Q: What are the two sequences?

A: The target is a DUF5753 domain-containing protein from Deinococcus: MGWRIFATAEIRDSHATLYLTPQQTVCLRAKAGEALLLDRAYATVEDAIMDAAVQPQLPQPLYDALLDAVERRSHAEAEELRWTPQWPDDS

The starting binder is a nanobody: QVQLQESGGGLVQAGGSLRLSCAVSGSSIDIRLMGWYRQAPGKQREFVASITKRGLRMYRDSVKGRFTISRDNAKNTVYLQMNSLKPEDTAVYYCNAYIRNYDSGGEYKNYWGQGTQVTVSS

This is the structural model for those sequences.
């Protein structure tokens, strides 16, 4: 029914939330105080993270924190949220 | 200073394979994220594949199962193995890396390669 938060990040007065909607889309919303920096929908978490990586309006420390949060998600939690992380092999 | 050099592009028939490489040169660098974007004529640039410093691999859905990203940390080089290529994969492929220079103490910055053409004919 509702949406689910996949990852959040906060640096000073800026924050970002990556979440799934009830319609199975992935949304990234970022704000600095009251100012909306980014509010976009994606098919996947991977698309959202990599689009955010190249967005000049997103403060770099905020993106760094968001990427760290995404990297900490477990494989099992990621499957519930339609994200399939592929962690490194030893090669 | 910091430079990214792509190689491995070319012309291939549908169903074929290519391997792209991107080598990062520079001293005292910390690479947080490396990957590939692509841009076809008249279209917007799109994400293809990436790998983080911790080894998380991410792929665009349309290439999952066909493309594999890997890296050689000793050489600061990322590879994109592209199998089962399709005409819609035709694009200029750009290497991108999110890099911090330890000597400057600065924040991470995005660096881009010059691009390498991949053309898949039917």
């Amino acid at each position: 029914m509702g949406w689910r938060i996949f990852a959040t990040a906060e640096i000073r007065d800026s924050h970002a939330t990556l979440y799934l909607t009830p319609q199975q889309t992935v949304c990234l919303r970022a704000k600095a105080g009251e100012a909306l920096l980014l509010d976009r929908a994606y098919a996947t978490v991977e698309d959202a993270i990599m689009d955010a990586a190249v967005q000049p309006q997103l403060p770099q420390p905020l993106y760094d924190a968001l990427l760290d949060a995404v990297e900490r998600r477990s494989h099992a939690e990621a499957e519930e949220l339609r994200w399939t992380p592929q962690w490194p092999d030893d090669s | 200073q910091v430079q990214l050099q792509e190689s491995g592009g070319g012309l291939v028939q549908a169903g074929g394979s290519l391997r792209l490489s991107c080598a990062v040169s520079g001293s005292s660098i910390d690479i947080r994220l490396m990957g590939w974007y692509r841009q076809a004529p008249g279209k917007q640039r799109e994400f293809v594949a990436s790998i983080t410093k911790r080894g998380l691999r991410m792929y665009r859905d349309s290439v999952k199962g066909r493309f594999t990203i890997s890296r050689d940390n000793a050489k600061n080089t990322v590879y994109l193995q592209m199998n089962s290529l399709k005409p819609e994969d035709t694009a200029v492929y750009y290497c991108n890396a999110y890099i911090r220079n330890y000597d400057s103490g600065g924040e991470y910055k995005n660096y881009w390669g010059q691009g390498t053409q991949v053309t898949v004919s039917s």

Numbering runs sequentially along each chain, without an antibody scheme. All structures and effects on binding come from computer modelling, not measurement.

Q: Where does the nanobody sit?

A: Mostly on helices. Its L33, Y37, F47 and S50 gather around target M50, while Y37 and W112 cover target V54. Binder R32 forms salt bridges with target D68 and E71, and binder K64 with target E46. CDR2 reaches the target's P85 to W87 stretch, and CDR3 meets its Q60, Y63 and D64.

Q: What do L33V, S50V and T52N do to the binder?

A: Predicted affinity is far lower, and no reliable pose emerges. L33 and S50 lie against target M50, and T52 hydrogen-bonds to target E71. Branched valines may fit the methionine poorly, but the swaps cannot be separated.

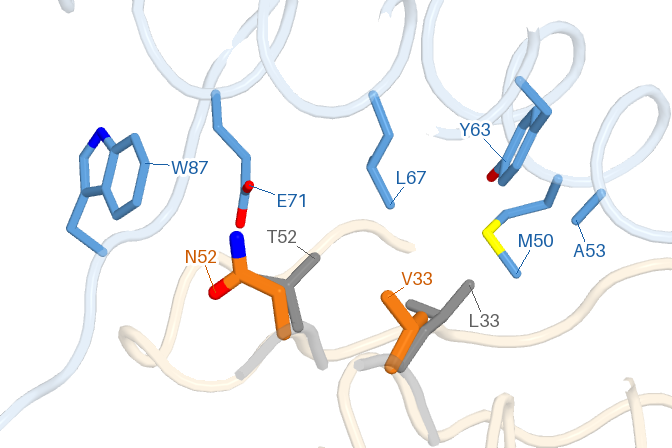
L33V and T52N overlaid on the earlier pose near target M50 and E71, with old side chains gray, new ones orange and target residues blue. The close-ups each come from a single predicted structure, whose polar contacts are dashed; the text counts only contacts that most of the models share.

Q: And D30G with K53S?

A: This variant ranks better and becomes the working design. Neither old residue has a steady contact, and S53 only grazes target E71. Binder R54 gains a salt bridge to E71, while Y98 stops packing against target D64. Any benefit is probably indirect.

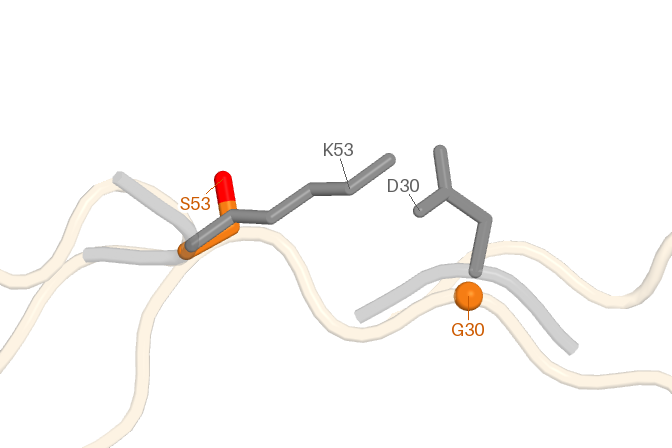
K53S and D30G, with no target residue close enough to draw.

Q: How about L56A and K109E?

A: Together they are predicted to be very harmful, leaving the pose uncertain. In CDR2, L56 rests on target W83, P85 and W87, a nonpolar patch that alanine may be too short to cover. K109 only brushes target Q60, though its charge reversal could also matter.

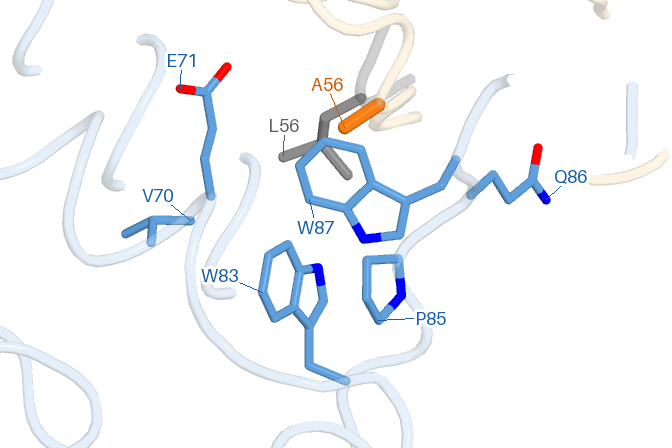
L56A overlaid on the earlier pose near target W83, P85 and W87.

Q: What about T52S, L56Y and E107P?

A: The variant ranks far worse, without a dependable pose. Serine keeps a hydroxyl but lacks threonine's methyl beside target E71, tyrosine adds bulk near target W87, and proline constrains CDR3. Any of these could contribute.

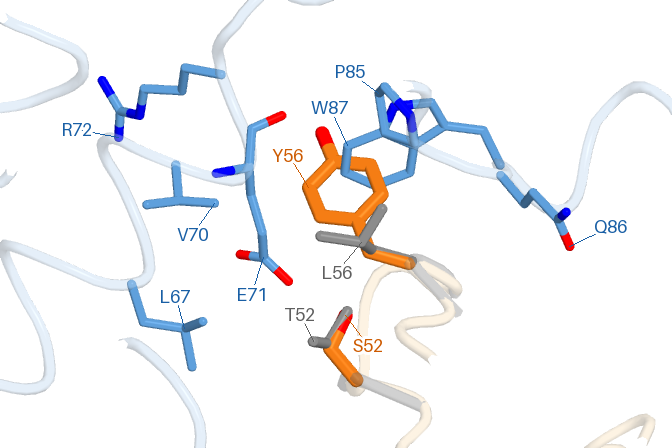
L56Y and T52S overlaid on the earlier pose near target E71 and W87.

Q: Suppose CDR2 takes R54S, L56F and R57I.

A: A much weaker binder is expected. S54 offers target E71 a hydrogen bond in place of a salt bridge. F56 leaves the tryptophan patch for target E71 and S74, and I57 loses the backbone hydrogen bond to target Q86. Binder K64 also loses its salt bridge, so the disturbance spreads.

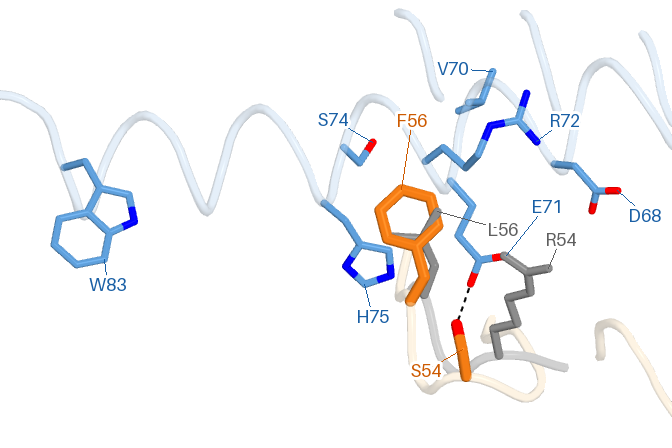
L56F and R54S near target E71, R72 and S74.

Q: And L56F paired with E107P?

A: Predicted affinity is much lower. F56 again relocates, now to target V70, E71 and S74, and binder R57 loses its backbone bond to target Q86. Position 107 hardly meets the target either way. The ring may displace CDR2, though proline's share is unknown.

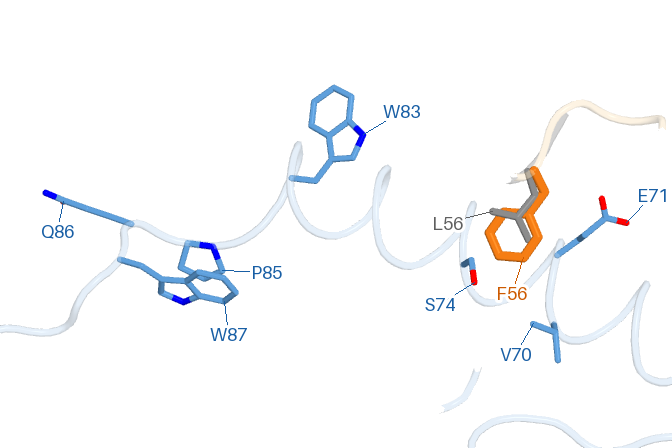
L56F among target V70, E71, S74 and W87.

Q: What happens with R57L and Y98R?

A: The pair is predicted to be helpful and is carried forward. In CDR3, Y98 only packs against target Y63. R98 keeps that contact, forms a salt bridge with target D64, and hydrogen-bonds to target Q60 and the A53 backbone. Its long chain and charged tip plausibly suit this mixed surface. L57 still touches target Q86 but loses the backbone bond, so that bond seems dispensable.

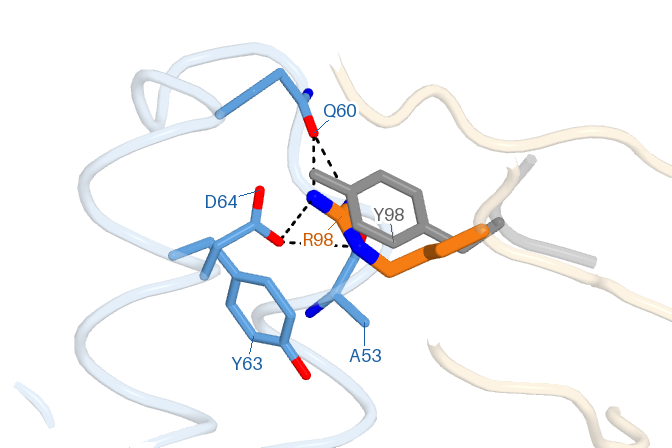
Y98R with target A53, Q60, Y63 and D64.

Q: What about T52I, N96Q and R98Y?

A: They rank far worse, and the pose becomes unreliable. Isoleucine cannot make T52's hydrogen bond to target E71, and tyrosine cannot make R98's salt bridge to target D64. N96 only skims target V54.

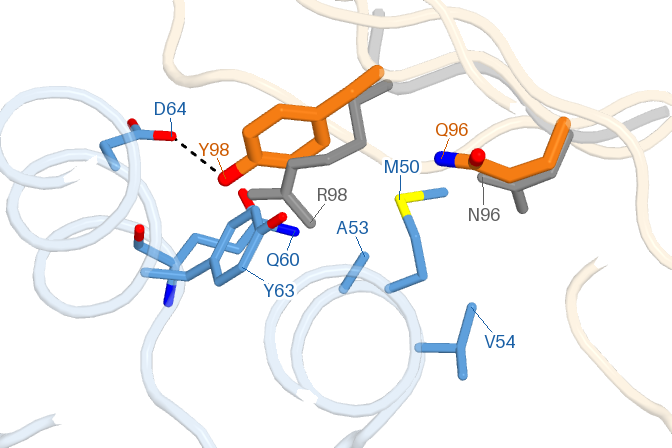
R98Y and N96Q near target V54, Y63 and D64.

Q: And R54K with R98V?

A: Predicted affinity is far lower, with no trustworthy pose. Lysine preserves the charge facing target E71, though with fewer hydrogen-bond donors. Short, nonpolar valine cannot reproduce R98's polar bonds, which may be the larger loss.

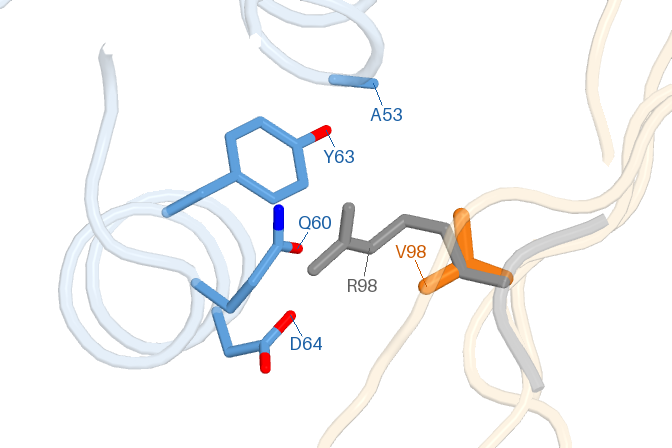
R98V overlaid on the earlier pose near target Q60, Y63 and D64.

Q: How do L33S and L56P fare?

A: This is expected to be a far weaker binder, and its placement is uncertain. Serine strips nonpolar bulk from beside target M50. Proline replaces a leucine now touching target E71 and W87, and may distort CDR2.

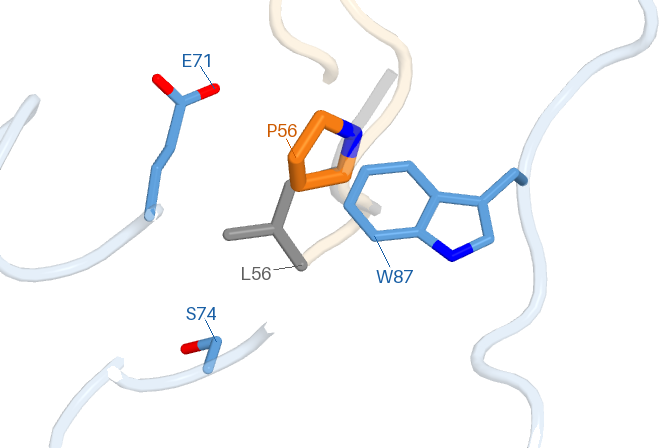
L56P overlaid on the earlier pose near target E71, S74 and W87.

Q: What do S28I, Y108H and N110I do?

A: Predicted affinity is higher, making this the working design. In CDR3, H108 keeps tyrosine's packing against target D64 and adds a hydrogen bond. I110 trades a bond to the target's A53 backbone for nonpolar contact with V54. Position 28 has no lasting contact. Binder L33, T52 and E107 also gain packing, suggesting a snugger fit overall.

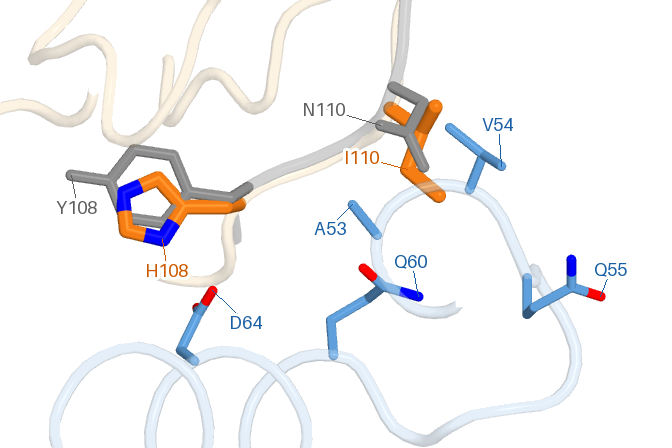
N110I and Y108H near target A53, V54 and D64.

Q: What about L33Y and R98L?

A: The variant ranks worse. Y33 keeps target M50 and reaches A53, but gives up leucine's contacts with target Y63 and L67. L98 retains only the packing against Y63, suggesting that nonpolar contact alone does not replace arginine's bonds.

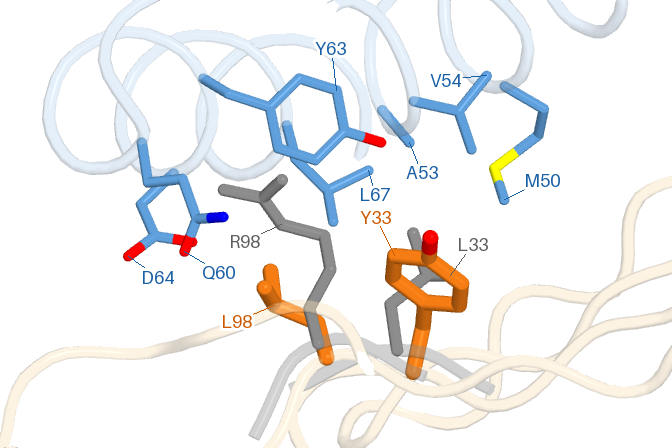
L33Y and R98L near target M50, Y63, D64 and L67.

Q: And L56R with Y59F?

A: They are predicted to be harmless but no improvement, so neither is kept. L56, by now against target E71 and S74, gives way to an arginine that hydrogen-bonds to S74. Either residue at 59 scarcely reaches target E46. Position 56 apparently need not be nonpolar in this pose.

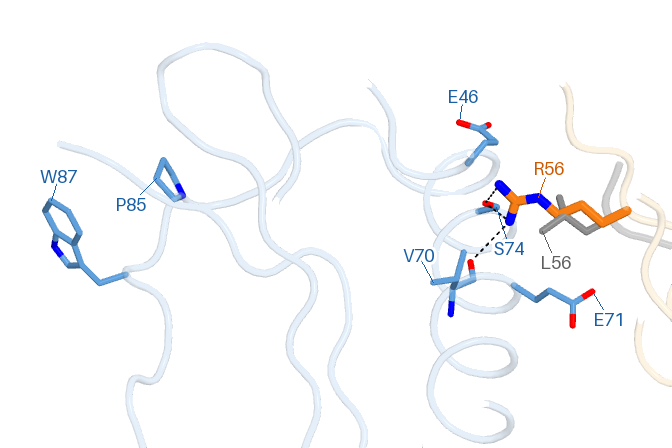
L56R near target E71, S74 and W87.

Q: How about S50V and R98Y?

A: A much weaker binder is expected, in a shifted pose. V50 still touches target M50, and Y98 hydrogen-bonds to target D64, but the salt bridge and the bonds to target A53 and Q60 disappear. Binder Y37, T52 and M58 also lose some packing.

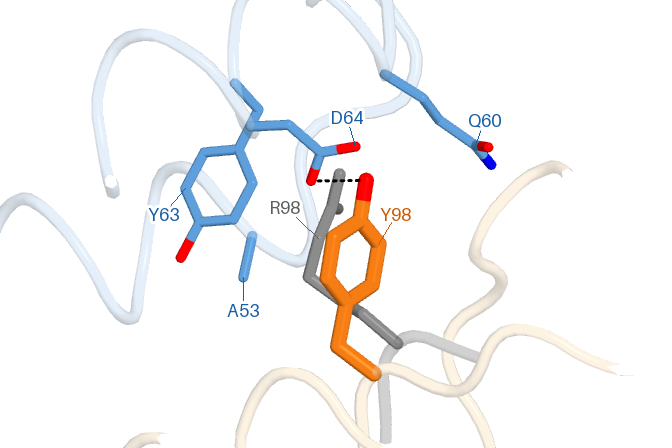
R98Y beside target A53, Q60, Y63 and D64.

Q: What comes of T52F and Y59R?

A: They are predicted to be very harmful. F52 abandons target E71 and packs against I49, M50 and L67, while binder L33 loses M50, perhaps crowded out by the ring. R59 gains a hydrogen bond to target Q86, which apparently does not compensate.

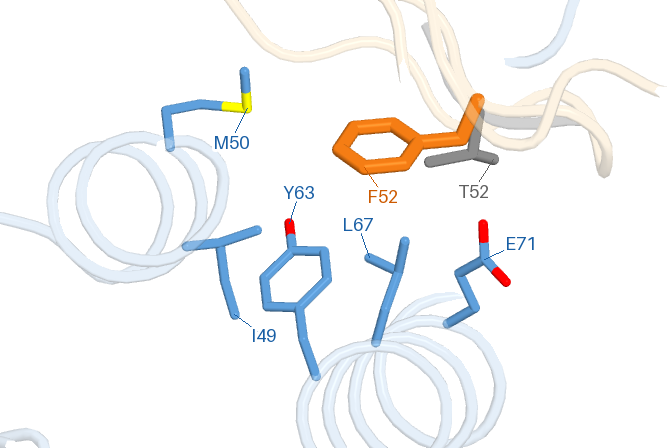
T52F among target I49, M50, L67 and E71.

Q: And R32F with I110F?

A: Predicted affinity is far lower, with no settled pose. Phenylalanine cannot replace the salt bridges from CDR1's R32 to target D68 and E71. The ring at 110 may also be too large beside target V54.

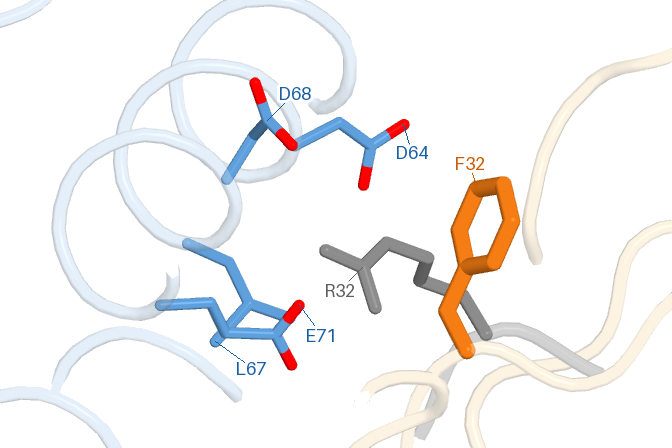
R32F near target L67, D68 and E71.

Q: What about R54Y and R98L?

A: The pair ranks far worse and yields no credible pose. R54 by now pairs with both target D68 and E71, and R98 with target D64. Removing both positive charges probably leaves this acidic face poorly matched.

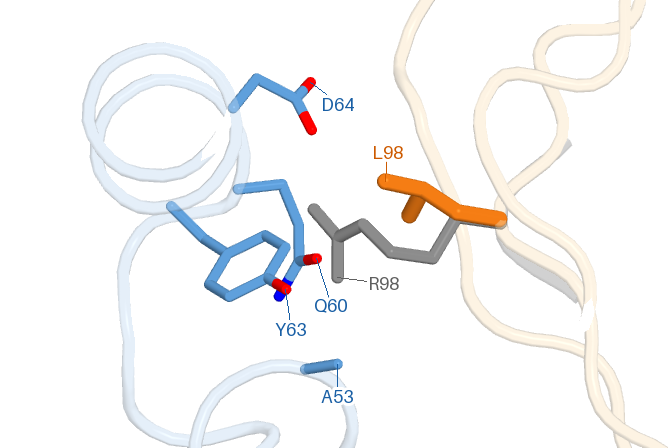
R98L overlaid on the earlier pose near target Q60, Y63 and D64.

Q: And R98Y with Y102P?

A: A far weaker binder is expected, and the pose moves. Y98 touches target Q60, Y63 and D64 and makes hydrogen bonds, but no salt bridge. Binder R54, H108 and I110 each lose a contact. Position 102 has no steady contact, though proline could reshape CDR3.

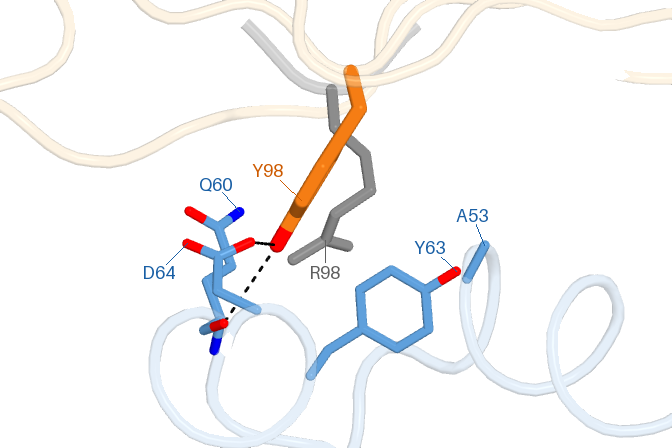
R98Y near target Q60, Y63 and D64.

Q: Which design is best overall?

A: The one carrying S28I, D30G, K53S, R57L, Y98R, Y108H and N110I. It ranks far better than the start, with a confidently predicted interface.

Its sequence is: QVQLQESGGGLVQAGGSLRLSCAVSGSIIGIRLMGWYRQAPGKQREFVASITSRGLLMYRDSVKGRFTISRDNAKNTVYLQMNSLKPEDTAVYYCNARIRNYDSGGEHKIYWGQGTQVTVSS

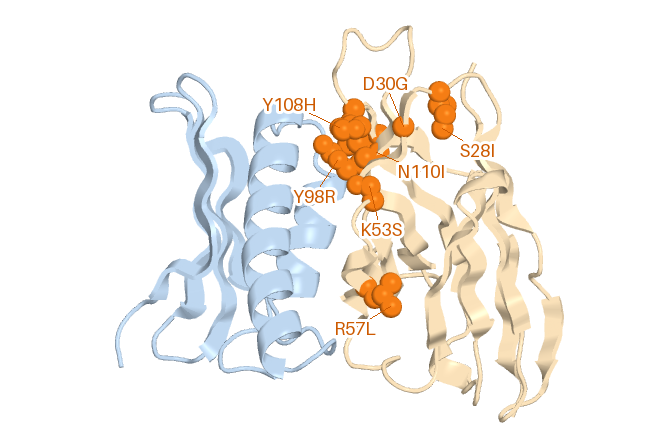
The final complex, target pale blue and binder pale orange, with side chains that differ from the start as orange spheres.

Q: What does this target want from a binder?

A: The predictions favor positive charge along its acidic residues: binder R32 and R54 facing D68 and E71, R98 facing D64, and K64 facing E46. They also favor close packing around target M50 and V54, supplied by binder L33, Y37, F47, M58, I110 and W112. Small hydroxyl-bearing residues suit binder positions 50 and 52, and histidine at 108 offers target D64 another hydrogen bond.

They disfavor replacing those arginines, resizing L33, or putting aromatic rings at binder positions 52 and 56, although 56 tolerates arginine. Every variant combines swaps, so these preferences for individual positions remain inferences.